The target is a 4'-phosphopantetheinyl transferase domain-containing protein from Chitinophaga.

Target sequence: MIGNDIVDLRLACQESNWQRRGYLGKIFTAAEQEMICGASEPSDMVWLLWSCKEAAYKIVNRVTNVRVYNPVKFDCTLLHQQGHSVTGKIFHESKSYAFISNRQDSCIHTVAVAHEIFFDSLDIYTGSSWPIHLFEECALMKNQDGIPYIMNCYNDSPVPVSISHHGEYYGLVRKKAQL

Starting minibinder: GLAAVEELRERFQGLLGSDDDAEVIRVMKEALREVLESLGDGDDDGPDSDWRFRFRDAYYLLMMDDNDDDIEVDAQFRQQFLRFLDLVVARLAQ

A model of the two together, with the target as the first chain:
């Protein structure tokens, strides 16, 4: 239902050389490569598009339990850009996912959902520390497949969560508390 | 598990200077498969998911097209991959 991915932009520059011969062609479609080459900051576009694919993969993985995926087959379209926020679609195997991506400090945090309407029901955290305050009245759990969820300690109701960590940054997305 | 990843790390370290790119790629792919078997689904999506960035950067370039001779495995990439294996070993040793 939900997925997210966070990229520490400074660390990404140190950990990856996306200009290595063969890199772009293995990960990005021809249209995405044109978006990268035409961007005012091509490196930021690389990580934006990569984070979209990874966020959508987390939704697909929870349904299929497949952990191997072909990034080229996750086809990203950017539909609207306003300030540091980008929204669009990710197409995979005849399904469409909606995303919102925000640049904050030195990170890009992308959230994907199975349907656009679900964005209104989400709490989105982006920050440089683990958000311990979000777990004062609930617990982070894992199901039998290791997939995380939150158990609310007042009504015993499981809610979906997606968590991403890179470098100095944490991204967390969950359904809003109904209490 | 840990022992298998340590063995593959040592084998890969011995190949850092190798001119046989095909063998380097083969060992990298074997190591990536072993990392997947050693780290569960919860390690993909969780507070300790930071390994994902390095894994997907190496994995998707090397694992998706075995017959592609346009893939470069230069010294920088090999050093980055070795550091990645060190991180996995440290995590599994916890």
């Amino acid at each position: 239902m939900i997925g997210n991915d966070i990229v520490d932009l400074r660390l990404a520059c140190q950990e990856s050389n996306w200009q290595r011969r063969g890199y772009l062609g293995k990960i990005f479609t021809a249209a995405e490569q044109e978006m990268i080459c035409g961007a005012s900051e091509p490196s930021d576009m690389v990580w934006l598009l990569w984070s979209c694919k990874e966020a959508a993969y987390k939704i697909v993985n929870r349904v299929t339990n497949v952990r191997v995926y072909n990034p080229v087959k996750f086809d990203c379209t950017l539909l609207h850009q306003q300030g540091h926020s980008v929204t669009g679609k990710i197409f995979h195997e005849s399904k469409s996912y909606a995303f919102i991506s925000n640049r904050q400090d030195s990170c890009i945090h992308t959230v994907a959902v199975a349907h656009e309407i679900f964005f209104d029901s989400l709490d989105i955290y982006t920050g440089s520390s683990w958000p311990i305050h979000l777990f004062e009245e609930c617990a982070l759990m894992k199901n039998q497949d290791g997939i995380p969820y939150i158990m609310n300690c007042y009504n015993d109701s499981p809610v979906p969560v997606s968590i991403s960590h890179h470098g100095e940054y944490y991204g967390l997305v969950r359904k809003k508390a109904q209490l | 598990g840990l022992a298998a990843v340590e063995e593959l790390r040592e084998r890969f370290q011995g190949l850092l200077g190798s001119d046989d790119d095909a063998e380097v790629i083969r060992v990298m792919k074997e190591a990536l498969r072993e990392v997947l078997e050693s780290l569960g689904d919860g390690d993909d999506d969780g507070p300790d998911s930071d390994w994902r960035f390095r894994f997907r950067d190496a994995y998707y370039l090397l694992m998706m097209d075995d017959n592609d001779d346009d893939i470069e495995v230069d010294a920088q990439f090999r050093q980055q991959f070795l550091r990645f294996l060190d991180l996995v070993v440290a995590r599994l040793a916890q």

All structures are predicted, and every change in binding is a computational estimate, not a measurement.

## Trial 1: Q80H

Q80H, in helix 4, underperforms the starting design in silico. Glutamine hydrogen-bonds to the backbone of target Q14 and E15. Histidine rests against E15 and keeps only that bond, so the lost link to Q14 may outweigh new hydrogen bonds elsewhere. The starting sequence remains the working design.

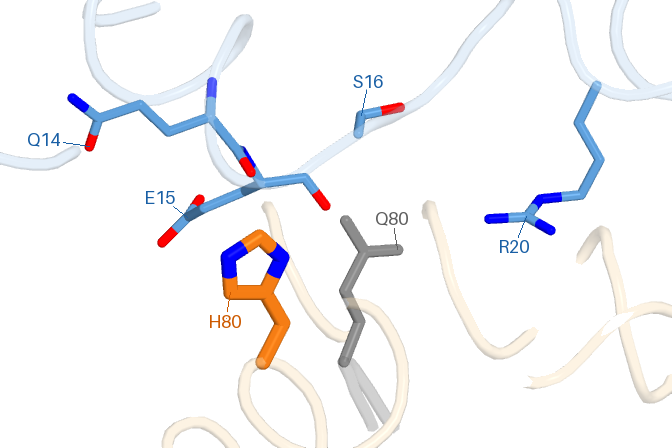
Q80H near target Q14 and E15, with the old side chain gray, the new one orange and target residues blue. These views use one predicted model apiece and draw its polar contacts as dashes; the discussion ignores those that don't recur across predictions.

## Trial 2: S49L

The loop mutation S49L underperforms by a wide margin. Serine's hydrogen bond to the backbone of target H165 gives way to a glancing contact, and binder P47 leaves target W130. A small polar residue seems better suited to approaching this backbone.

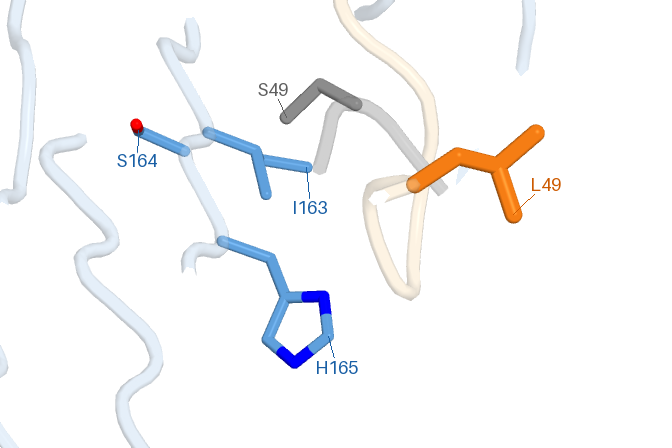
S49L beside target I163, S164 and H165.

## Trial 3: G40W+W51Q

Together, G40W+W51Q strongly underperform. The new loop tryptophan lies against target R67, while position 51 in helix 3 has no stable target contact in either form. Binder F53 loses its packing with target E15 and S16, but neither mutation can be blamed alone.

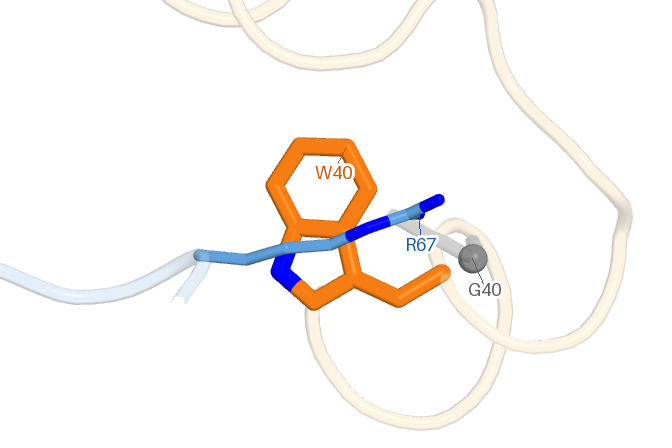
G40W near target R67, with the old binder overlaid on the new pose.

## Trial 4: G40E

G40E outperforms in silico and enters the working design. Like glycine, the loop glutamate only grazes target R67. The benefit may be indirect, as binder D45 gains a salt bridge to target R62 and binder L36 meets target V68.

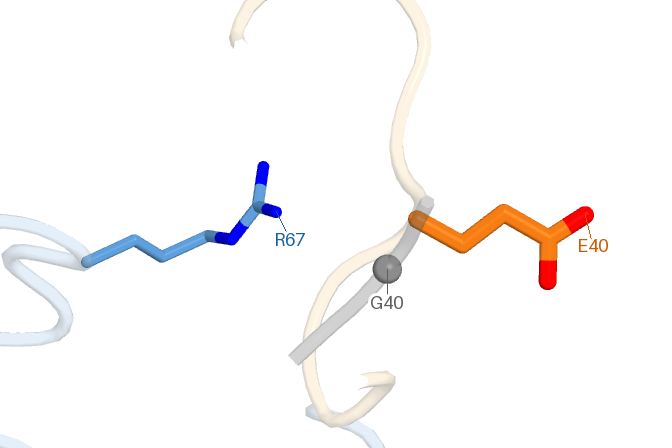
G40E beside target R67.

## Trial 5: E72W

With E72W, performance is essentially unchanged. Both loop residues make a backbone hydrogen bond to target R20, an interaction that plausibly depends little on the side chain. E72 stays.

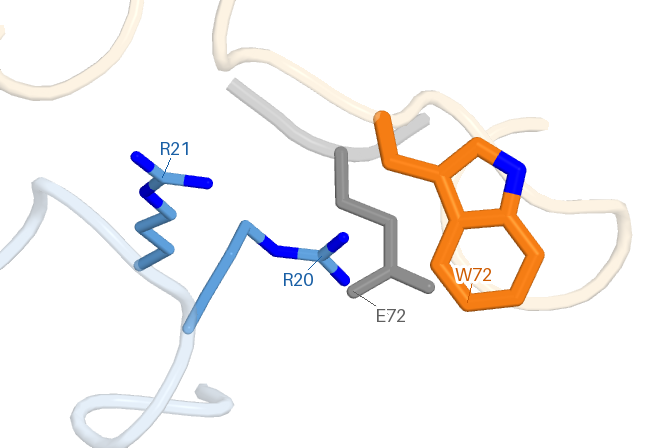
E72W near target R20 and R21.

## Trial 6: D45L

D45L greatly underperforms the working design. The loop aspartate forms salt bridges with target K58 and R62 and hydrogen-bonds to the backbone of target I163. Leucine can do neither and finds no lasting contact, which probably explains the loss.

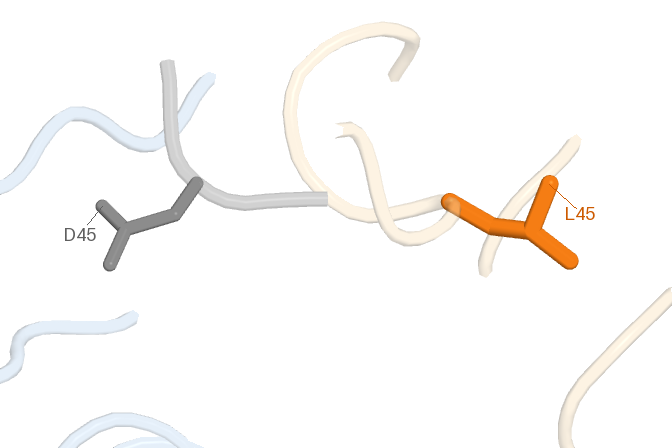
D45L, with the old binder overlaid on the new pose and no target residue close enough to draw.

## Trial 7: D74L

The D74L variant underperforms severely. It removes a loop salt bridge to target R20, suggesting that this charge pair helps position the binder. The variant cannot be placed reliably, so its contacts are unknown.

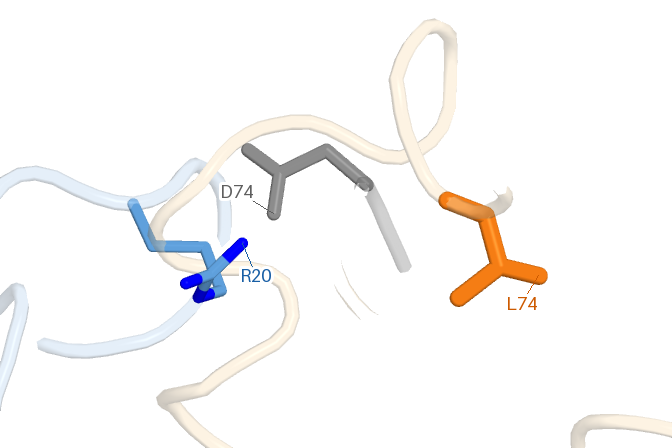
D74L near target R20, with the variant overlaid on the earlier pose.

## Trial 8: R56Y

R56Y, in helix 3, roughly matches the working design and is not kept. Tyrosine gives up the salt bridge to target E54 but still contacts target W50 and hydrogen-bonds to the backbone of target R67. These changes may offset each other.

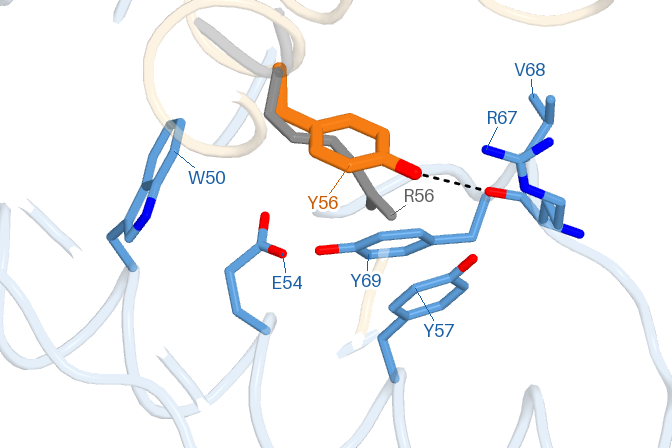
R56Y among target W50, E54, Y57 and R67.

## Trial 9: E40G+R54L

E40G+R54L outperforms in silico, and both mutations are carried forward. Loop position 40 reverts to glycine, still only brushing target R67. In helix 3, leucine keeps arginine's packing against target E15, while binder R83 takes over the salt bridge. That division of roles may help, although R54L is not tested alone.

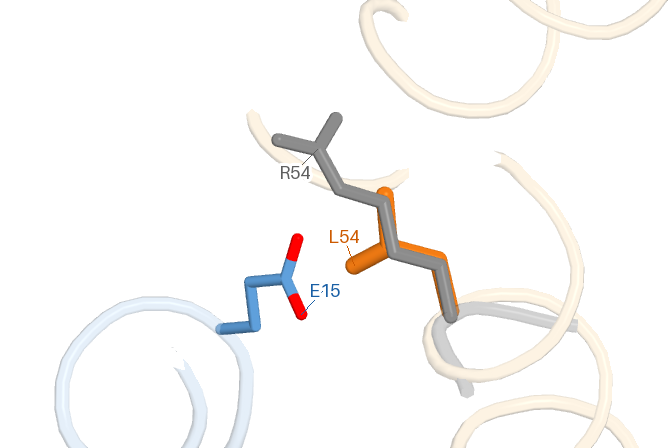
R54L beside target E15.

## Trial 10: N67H

N67H underperforms the new working design. The loop's backbone hydrogen bond to target K26 fades to a marginal contact, and binder F53 separates from target S16 and W50. The bulkier ring may disturb how the binder sits.

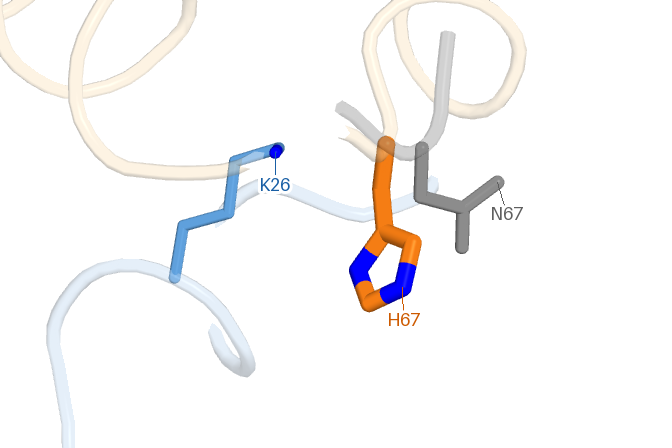
N67H beside target K26.

## Trial 11: D41L+D44R

The paired loop mutations D41L+D44R underperform. Position 41 trades a hydrogen bond to target Y57 for packing against Y57 and Y69. Position 44 swaps a salt bridge with target R62 for hydrogen bonds to N61 and N65. Losing negative charge beside a basic surface may be costly, but the two effects cannot be separated.

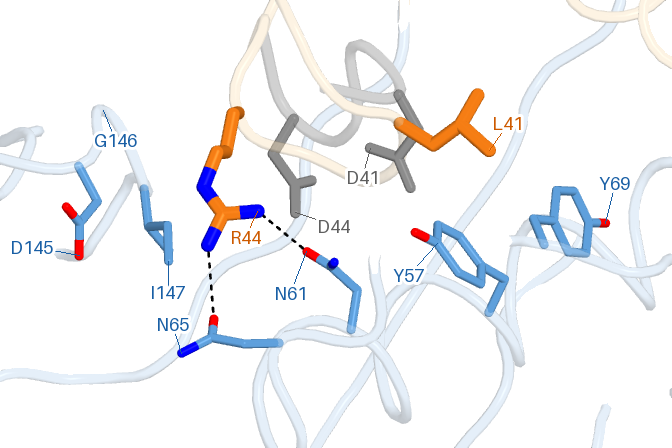
D41L+D44R near target Y57, N61, N65 and Y69, with the old binder overlaid on the new pose.

## Trial 12: P47D

P47D makes little difference and is not adopted. The loop proline rests on target W130, whereas aspartate only skims target H165. That packing appears dispensable, perhaps offset by binder D44 meeting target S164.

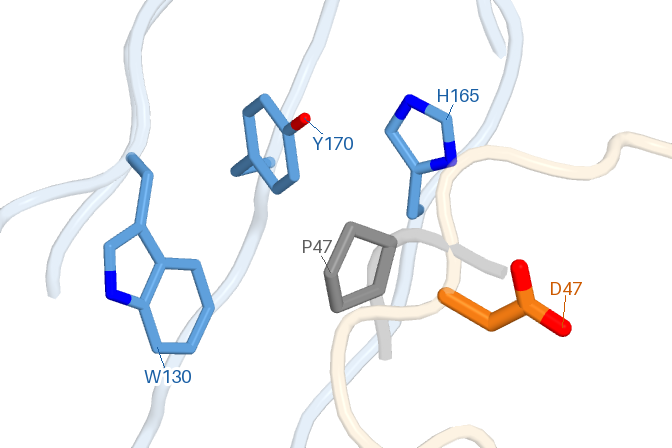
P47D near target W130, H165 and Y170.

## Trial 13: D57H

In helix 3, D57H performs on par with the working design. Histidine preserves the hydrogen bonds to target S16 and Y23 and adds contact with target W47 and W50. Hydrogen bonding thus seems more important here than charge or extra bulk. D57 is retained.

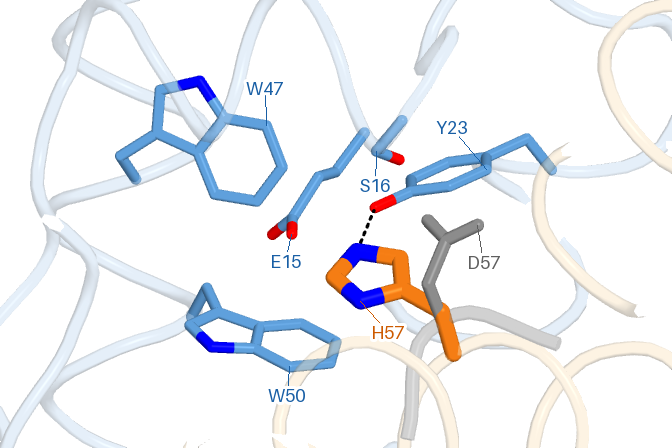
D57H among target S16, Y23, W47 and W50.

## Trial 14: I71N

I71N underperforms sharply in silico. The loop isoleucine hardly reaches target K26, while asparagine hydrogen-bonds to it and adds a backbone bond to target R21. However, the binder shifts, and its F53 and R56 lose contacts with target W50 and E54, respectively. This rearrangement may cost more than the new bonds provide.

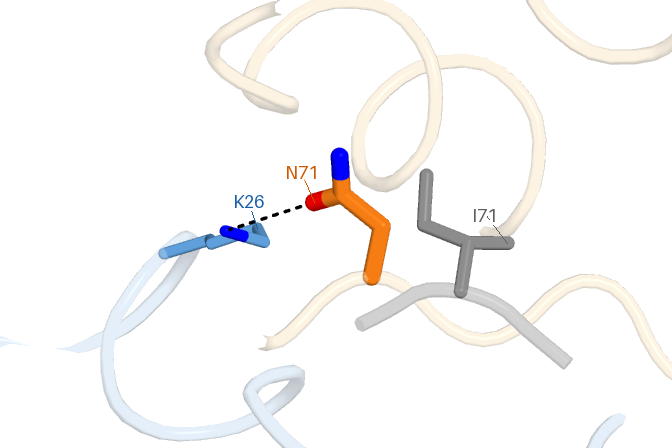
I71N beside target K26.

## Trial 15: R56P

With R56P, the binder heavily underperforms. Arginine lies against target W50 and Y57 and pairs with E54, but the variant has no trustworthy predicted placement. Since tyrosine is tolerated, proline's tendency to disrupt helix 3 is a likelier cause than lost charge alone.

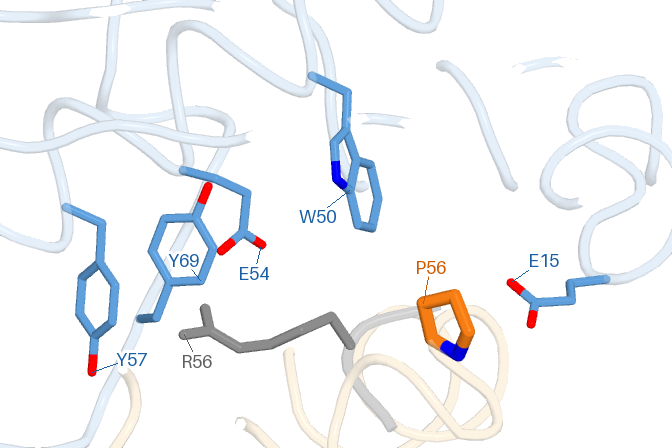
R56P near target W50, E54 and Y57.

## Trial 16: L36Y+G40F

The combination L36Y+G40F underperforms. Tyrosine in helix 2 adds packing and a hydrogen bond at target R67, while the loop phenylalanine finds no steady partner. The binder moves, and its Y60 loses target W50 and E54. The added bulk may be responsible, though neither mutation is isolated.

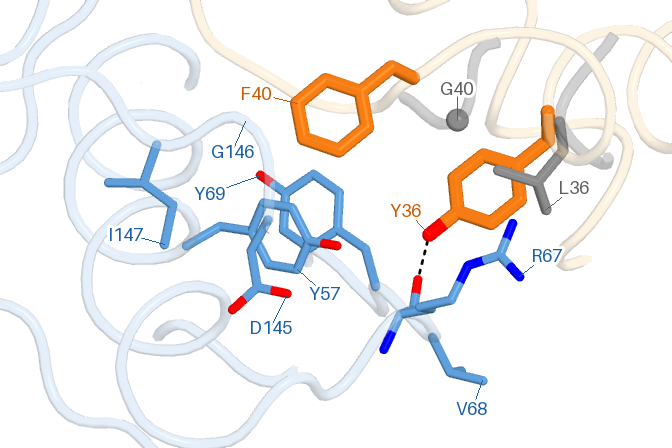
L36Y+G40F near target Y57, R67, V68 and Y69.

## Trial 17: L61Y

L61Y, in helix 3, outperforms in silico and joins the working design. Leucine contacts target R20, Y23 and K26. Tyrosine keeps these, extends to target R21 and G22, and hydrogen-bonds to the R21 backbone. A broad ring with a polar tip appears to suit this target loop.

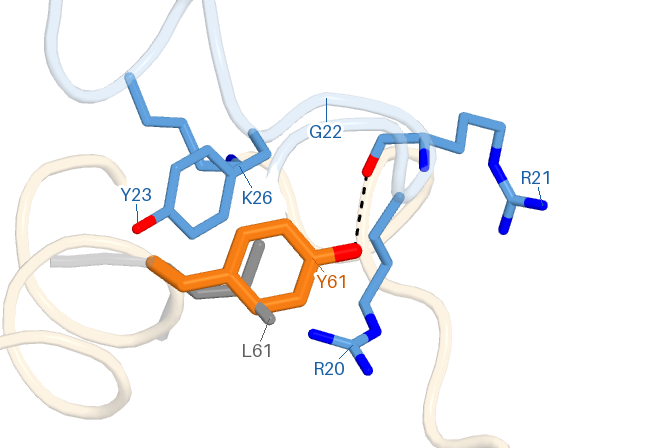
L61Y among target R20, R21, G22, Y23 and K26.

## Trial 18: D44P+R83K

D44P+R83K comes out about level with the working design and is set aside. Loop position 44 exchanges a salt bridge with target K142 for packing and a backbone hydrogen bond at target K58, while binder D43 picks up K142, possibly compensating. In helix 4, lysine preserves arginine's salt bridge to target E15.

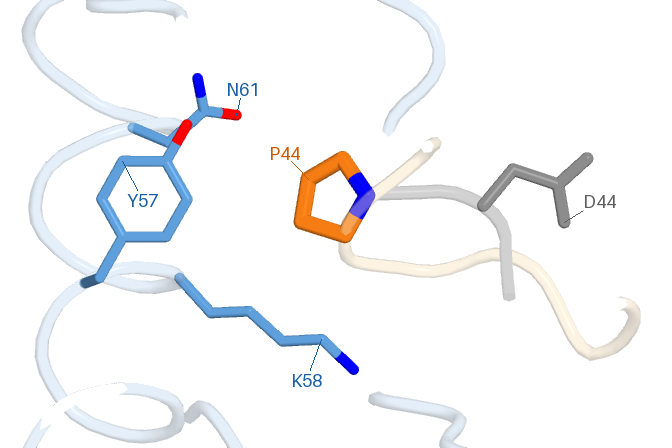
D44P near target Y57, K58 and N61, with the old binder overlaid on the new pose.

## The best design

The best design differs from the start by R54L+L61Y and far outperforms it in silico, with a confidently predicted interface.

Final sequence: GLAAVEELRERFQGLLGSDDDAEVIRVMKEALREVLESLGDGDDDGPDSDWRFLFRDAYYYLMMDDNDDDIEVDAQFRQQFLRFLDLVVARLAQ

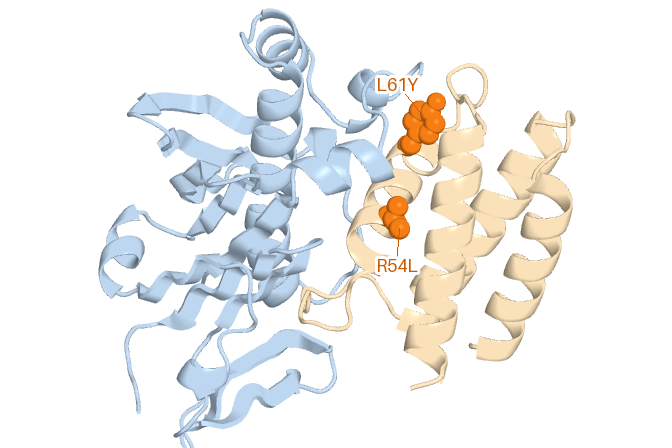
The final complex, with the target pale blue, the binder pale orange and side chains that differ from the start as orange spheres.

## What the predictions favor

The modelled interface centers on binder helix 3. Its aromatic F53 and Y60, neither varied here, both lie against target W50. The predictions favor tyrosine at binder position 61 for the target's R20 to K26 stretch, a hydrogen-bonding residue at 57 for target S16 and Y23, and a large side chain such as arginine or tyrosine at 56. Leucine at 54, tested only with the return to G40, fits against target E15 while a basic residue at binder position 83 supplies the salt bridge.

In the binder's loops, the predictions favor aspartate at 45 for target K58 and at 74 for target R20, along with serine at 49, asparagine at 67 and isoleucine at 71. Glutamine is preferred to histidine at 80 in helix 4, while positions 47 and 72 each tolerate a very different residue.

Predicted binding suffers most from leucine at binder positions 45, 49 or 74, proline at 56, asparagine at 71, and G40W+W51Q. Aromatic residues at 40 and the removal of acids at 41 and 44 also warrant caution, though that evidence comes only from paired mutations.